The target is high-potential iron-sulfur protein isozyme 2, a small electron carrier from bacteria of the family Ectothiorhodospiraceae. The site is made mostly of loops, with a short helical stretch, and mixes nonpolar and polar side chains.

Target sequence: MERLSEDDPAAQALEYRHDASSVQHPAYEEGQTCLNCLLYTDASAQDWGPCSVFPGKLVSANGWCTAWVAR

The binder is a 122-residue nanobody, which starts as: DVQLVESGGGLVQPGGSLRLSCAASGFTISDYDMGWFRQAPGKEREFIGAIIRSLDIIFYAVSVKGRFTISRDNSKNTLYLQMNSLRPEDTAVYYCAANRLHSFRPGFIDYWGQGTLVTVSS

Computed backbone of the complex, before any changes:
Amino acid sequence: MERLSEDDPAAQALEYRHDASSVQHPAYEEGQTCLNCLLYTDASAQDWGPCSVFPGKLVSANGWCTAWVAR
Amino acid sequence: DVQLVESGGGLVQPGGSLRLSCAASGFTISDYDMGWFRQAPGKEREFIGAIIRSLDIIFYAVSVKGRFTISRDNSKNTLYLQMNSLRPEDTAVYYCAANRLHSFRPGFIDYWGQGTLVTVSS
């Protein structure tokens, strides 16, 4: 499965970043990452895993997007 | 004034189906991200799924993926939730929600509906 590019139109629309530490967004709070997001569907995938928001793509476990919701 | 009104809730047997509607007034739903939440008795409000405006990105919580489908009809200014293969654990008050920041954390929701009760019981 292909990794999501930060340049992908869907990724840009949801302001996805591979590294949450680089995020500057009003909804972002420190500690939020894909790994602890409800929508990250494989909690054991520590580096790249599937996400319900971006079907068919892998997202960085250390990443973040505006759709983040606590597990 | 902005208003979201859910309808279509009721009593249904396990394995059954229901379609919920969320009629919006005071704003145009295509200008907003629209989503569904539910709250079972004694539990926190749980995110179910959403549709992101302009891009028609649709996504679901794992607990409902494959069973629930979100759609909207912009000409009727109405959001829908089709619920199939219902289980007793789907029993909850269902809420629609609207926001403009692509965030479905409860603190970022601009407008909430009043809720419609769905009971799944044999």

Numbering runs sequentially along each chain and follows no antibody scheme. All structures and binding outcomes here are computed, not measured.

At the start, the binder's CDR2 loop lies against target helix residues A10, A13 and L14 and a patch formed by L39, S52, V53 and A67. The framework adds contacts nearby, while CDR3 reaches target residues including P26, A27, E29, T66 and W68. Each mutant is made from the current lead, the best binder so far, and compared with it.

Imagine a mutant that differs from the starting design only by I57->Y + F59->H. How would its affinity compare?

Result: Predicted affinity is far lower. Binder I57 originally rests on target A10 and L14, and binder F59 on target L39, S52, V53 and A67. The mutant cannot be placed reliably on the target. Adding polar groups at two largely nonpolar contacts may be the trouble, but neither swap can be singled out.

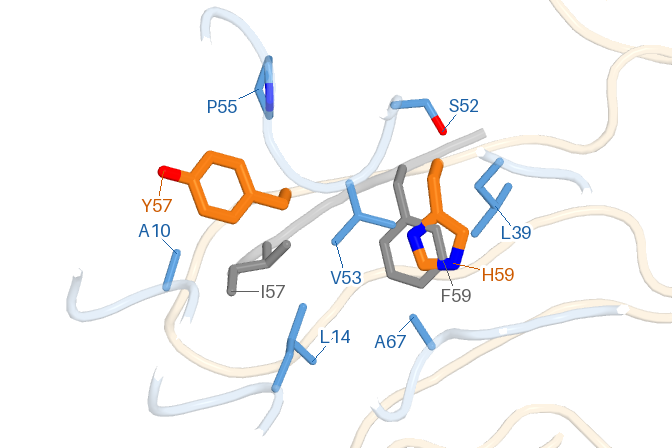
I57->Y + F59->H near target A10, L14, L39 and V53, with old side chains gray, new ones orange and target residues blue. The close-ups each come from a single predicted structure, whose polar contacts are dashed; only those that persist from model to model count as bonds in the text.

Does F59->V alone tend to improve binding or spoil it?

Result: It seems to do neither in the prediction, so the starting design stays. Valine keeps the contacts with target L39, S52 and V53 but misses A67. Neighboring contacts shift, with binder I52 now reaching target V53, which may offset the missing ring.

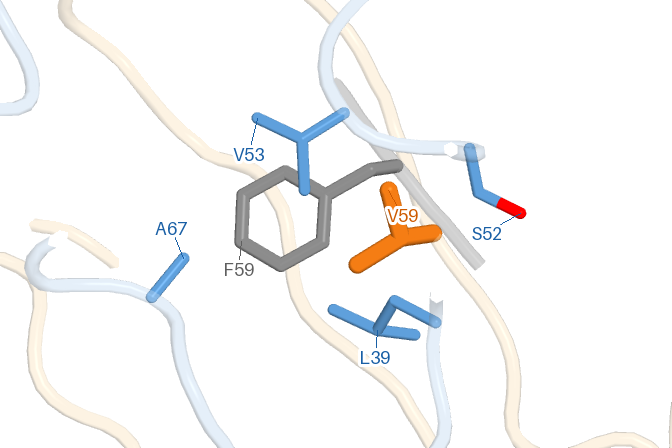
F59->V among target L39, S52, V53 and A67.

Should F59->R + R105->Q count as a gain-of-binding mutant?

Result: No, it is predicted to lose binding. In the current lead, binder R105 hydrogen-bonds to the backbone of target A27, lies against W68 and forms a salt bridge with E29. The mutant has no trustworthy structure to compare. A charge in the nonpolar patch around binder position 59 could be costly, though the two swaps are not separated here.

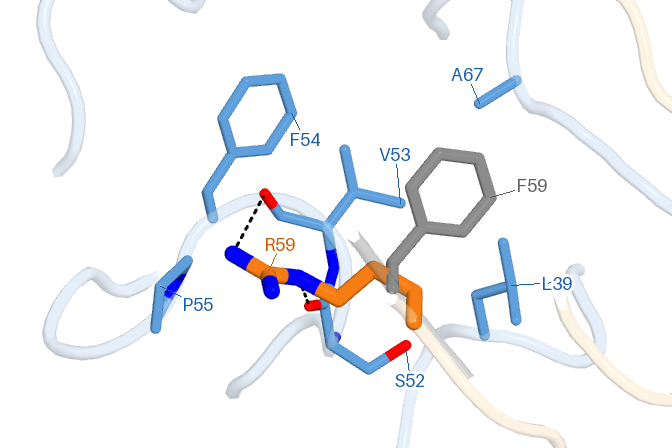
F59->R with target L39, S52, V53 and A67.

Is binding preserved with G107->K?

Result: Preserved and improved, the model says, and this mutant becomes the current lead. Binder G107 in CDR3 has no lasting contact with the target, whereas lysine forms a salt bridge with target E29. Some packing shifts elsewhere, but the new charge pair is the likeliest source of the gain.

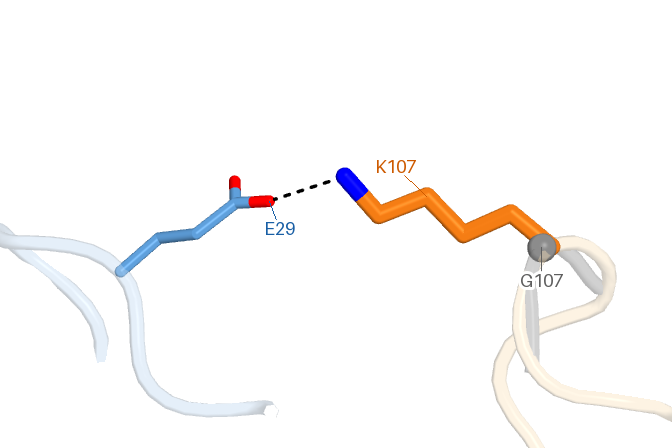
G107->K beside target E29.

Does F59->L + R105->H bind less well than the current lead?

Result: Yes, it is predicted to bind far less well. The swaps replace both the ring on target L39 and V53 and the arginine spanning target A27, E29 and W68. No dependable bound arrangement emerges, so contacts cannot tell us which matters more.

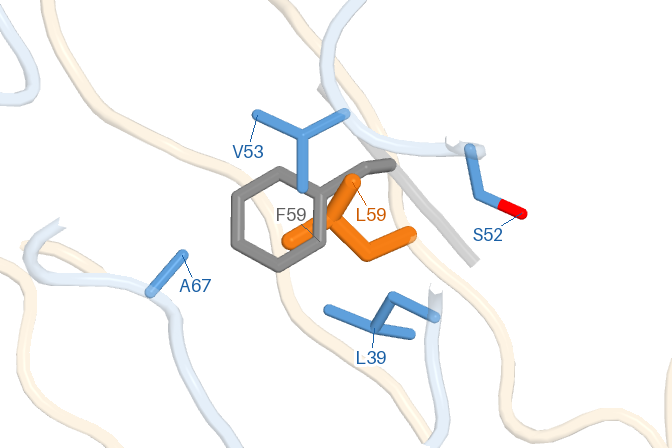
F59->L with target L39, S52, V53 and A67.

Suppose the current lead changes only by L101->V + R105->Q. Where would its affinity stand?

Result: Computed affinity is higher, and both swaps are carried forward. Binder residue 101 only grazes target H25 and T66, before and after. Binder Q105 gives up the salt bridge to target E29, keeps the A27 backbone hydrogen bond and the W68 contact, and adds a hydrogen bond to target Q32. With binder K107 already paired to that glutamate, a neutral amide may suit this spot better than another positive charge, although the valine could also contribute.

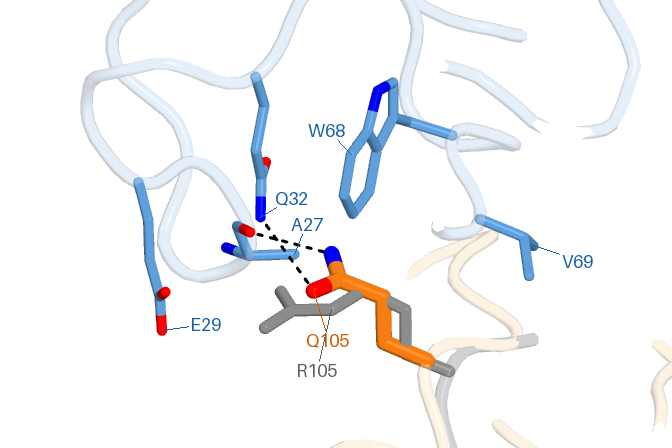
R105->Q among target A27, E29, Q32 and W68.

Would you expect I52->T + D56->G to help binding or harm it?

Result: It helps predicted binding, and this mutant is the new current lead. Binder I52 sits against target L14, which the smaller threonine only brushes. Binder residue 56 has no stable target contact in either form, and binder H102 loses its backbone hydrogen bond to target T66. These contacts do not explain the gain. Glycine's flexibility or reduced bulk might help CDR2 settle.

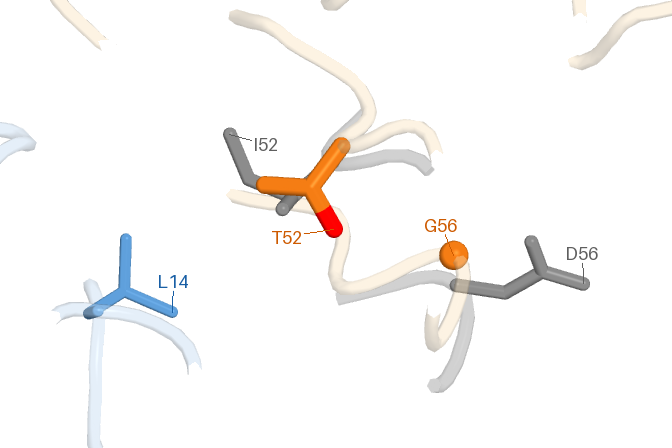
I52->T + D56->G with target L14.

Is I57->A a swap that gains binding?

Result: No, it brings a large predicted loss. Isoleucine covers target A10 and L14, while alanine holds no steady contact. Binder H102 regains its hydrogen bond to target T66, but that does not compensate. This single swap suggests that binder position 57 needs enough nonpolar bulk to reach the helix.

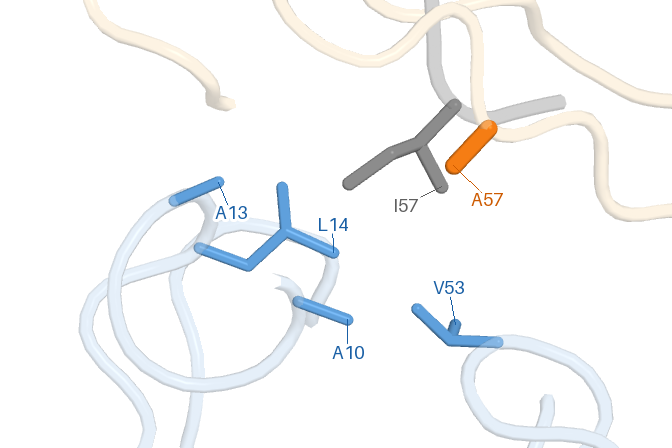
I57->A near target A10, A13, L14 and V53.

Does binding survive T52->F intact?

Result: No, modelled binding is greatly reduced. Phenylalanine presses against target L14 where threonine hardly reaches, and the binder also gains contacts with target P9 and T66. The contacts alone therefore do not account for the loss. Perhaps the ring crowds CDR2, since touching more of the target need not mean fitting it better.

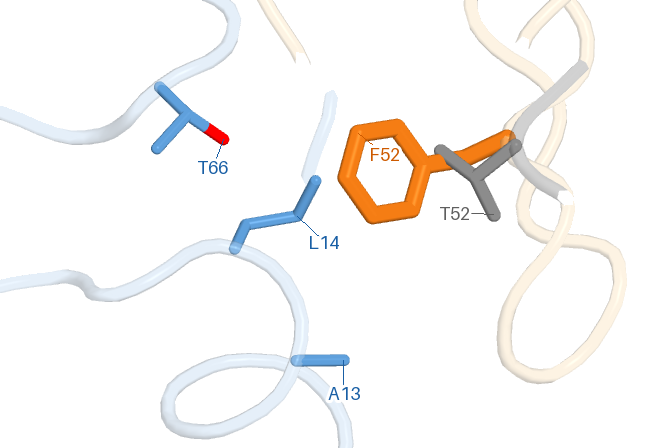
T52->F near target A13, L14 and T66.

Is F104->V + K107->E a weaker binder than the current lead?

Result: Yes, much weaker by prediction. Binder F104 skims target T66 and V69, and valine makes fuller contact with target A67 and V69. Meanwhile, binder E107 loses the salt bridge and brings a like charge into the neighborhood of target E29. The charge reversal is a plausible cause, though it is not tested alone.

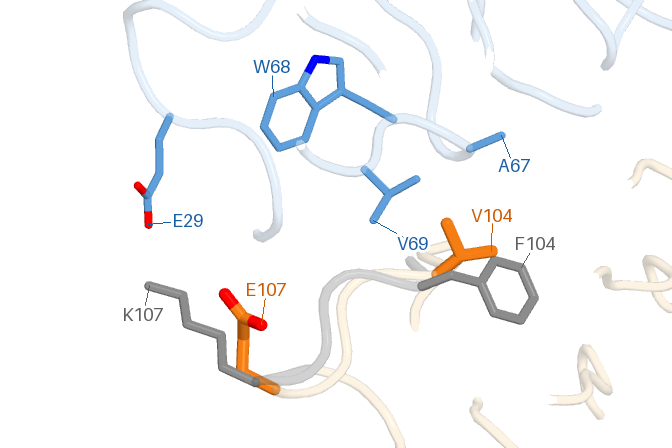
F104->V + K107->E with target E29, A67, W68 and V69.

Picture the current lead with S103->R + Q105->L. What happens to its affinity?

Result: Predicted affinity falls steeply. Binder S103 lightly touches target A27 and T66, and arginine would demand much more room. Leucine at binder position 105 cannot make the side-chain hydrogen bonds that glutamine offers target A27 and Q32. Either could hurt, but the mutant's placement is too uncertain to say.

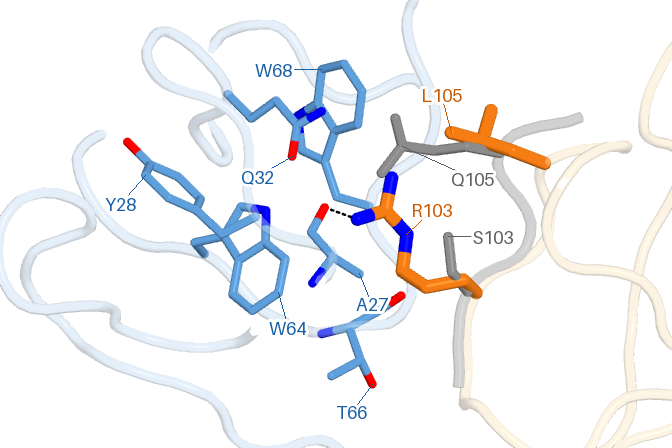
S103->R + Q105->L near target A27, Q32, T66 and W68.

Does F59->L, now on its own, tend to strengthen binding or weaken it?

Result: It weakens predicted binding severely. Binder F59 rests on target L39, V53 and A67, and with leucine no convincing complex is found. Recall that valine is tolerated here in the starting design, so we cannot infer that a ring is essential. Side-chain shape or the swaps accumulated since then may make the difference.

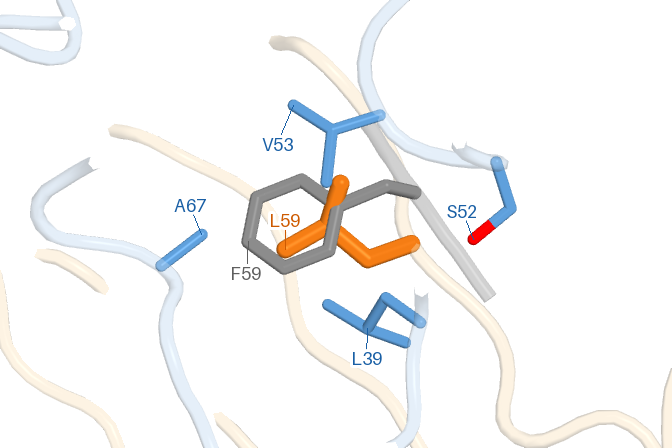
F59->L among target L39, S52, V53 and A67.

Should Q105->R + K107->G, which restores two starting residues, be considered a gain in binding?

Result: No, the computed loss is large. Binder R105 bridges to target E29 again, but the lysine's salt bridge and the hydrogen bond to target Q32 disappear. Farther away, binder I57 loses target L14 and binder V62 loses target T41. Sharing this polar patch between glutamine and lysine appears to work better than leaving it to one arginine.

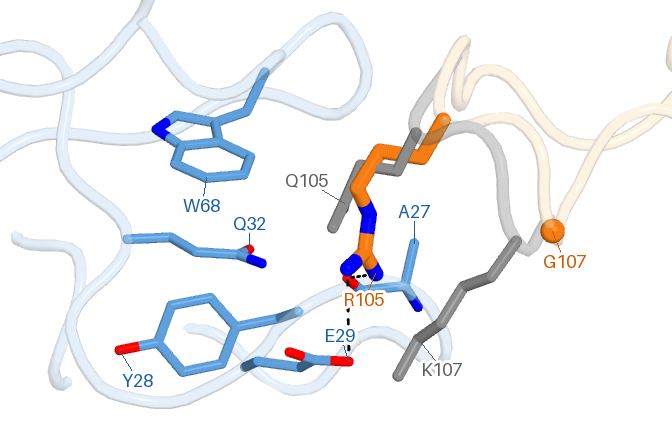
Q105->R + K107->G with target A27, E29, Q32 and W68.

Is binding maintained in F59->Y + F104->I?

Result: No, it is predicted to be reduced. Tyrosine keeps the contacts with target L39, V53 and A67, and isoleucine settles on target A67 and V69, improving on the glancing contact of binder F104. Binder F47, however, loses target V69. That loss or the added hydroxyl in a nonpolar patch might be responsible, and the pair leaves this open.

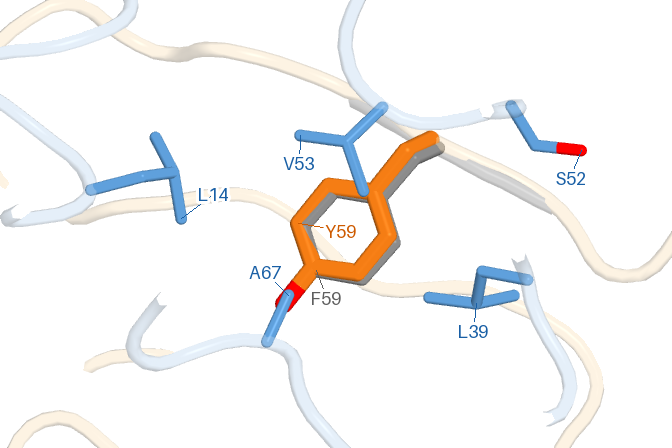
F59->Y near target L14, L39, V53 and A67.

Does N99->T + V101->F hold the target less well than the current lead?

Result: No, about as well in the model, and the current lead is kept. Binder residue 99 makes no persistent contact either way, and residue 101 only grazes target H25 even as phenylalanine. Both seem peripheral to the interface.

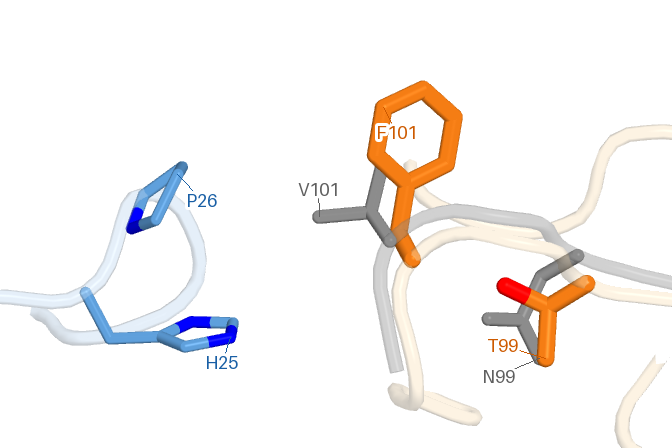
N99->T + V101->F with target H25 and P26.

Now imagine V101->F + Q105->N. How would its affinity compare with the current lead's?

Result: Expected affinity is far lower. Binder residue 101 remains marginal. Asparagine, one carbon shorter than glutamine, loses the hydrogen bonds to target A27 and Q32 and only brushes E29, Q32 and W68. Binder I57 also loses target L14. Since the previous mutant tolerates V101->F, the shortened amide is the likelier cause.

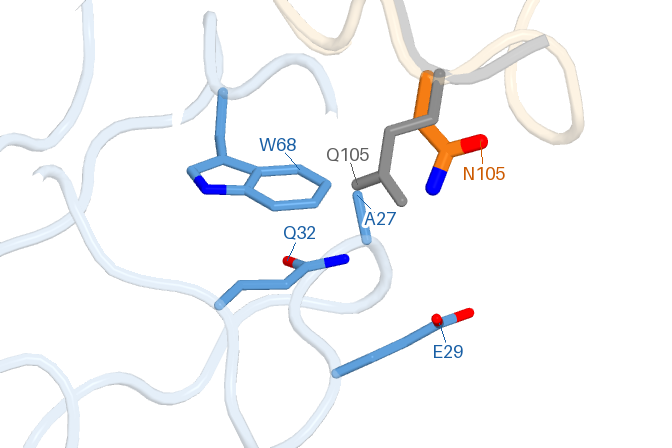
Q105->N among target A27, E29, Q32 and W68.

Would K107->R improve binding or spoil it?

Result: Neither, it seems, as predicted binding is about the same and lysine stays. Arginine forms the same salt bridge with target E29, which suggests that the positive charge matters more than the group carrying it.

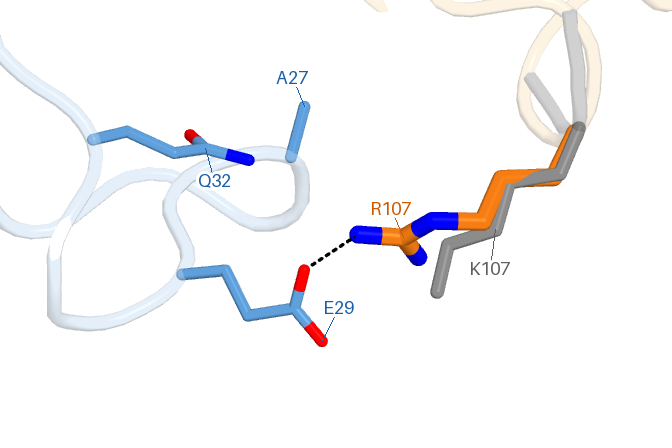
K107->R near target A27, E29 and Q32.

The best design overall carries I52->T + D56->G + L101->V + R105->Q + G107->K. It is predicted to bind far better than the start, with moderate confidence in its modelled interface.

Its sequence is: DVQLVESGGGLVQPGGSLRLSCAASGFTISDYDMGWFRQAPGKEREFIGAITRSLGIIFYAVSVKGRFTISRDNSKNTLYLQMNSLRPEDTAVYYCAANRVHSFQPKFIDYWGQGTLVTVSS

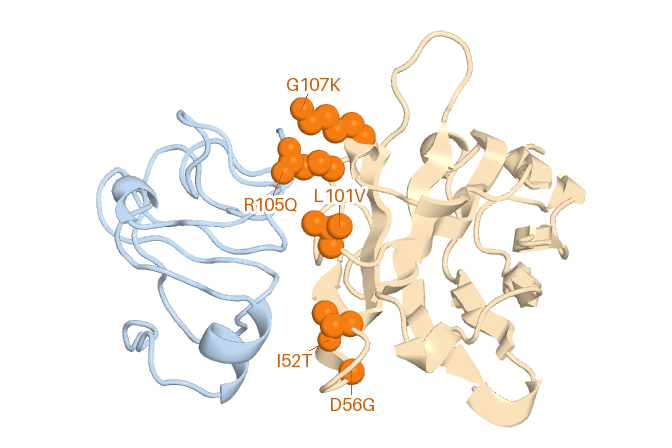
The whole final complex, with the target pale blue, the binder pale orange and side chains that differ from the start as orange spheres.

What, then, does this target want from a binder? On its nonpolar side, the predictions favor binder I57 against target A10 and L14, and binder F59 against target L39, V53 and A67, with framework F47, Y60 and V62 making contacts alongside. On its polar side, they favor glutamine at binder position 105, long enough to hydrogen-bond to target A27 and Q32 while resting on W68, together with lysine or arginine at binder position 107 to pair with target E29. Binder T52 and G56 are favored as a pair, and positions 99 and 101 appear tolerant.

In the binder, the predictions argue against alanine at 57, phenylalanine at 52 and leucine at 59. Less directly, because the evidence comes from paired swaps, they also discourage polar or charged groups at 59, a shorter amide or a nonpolar side chain at 105, and a negative charge at 107.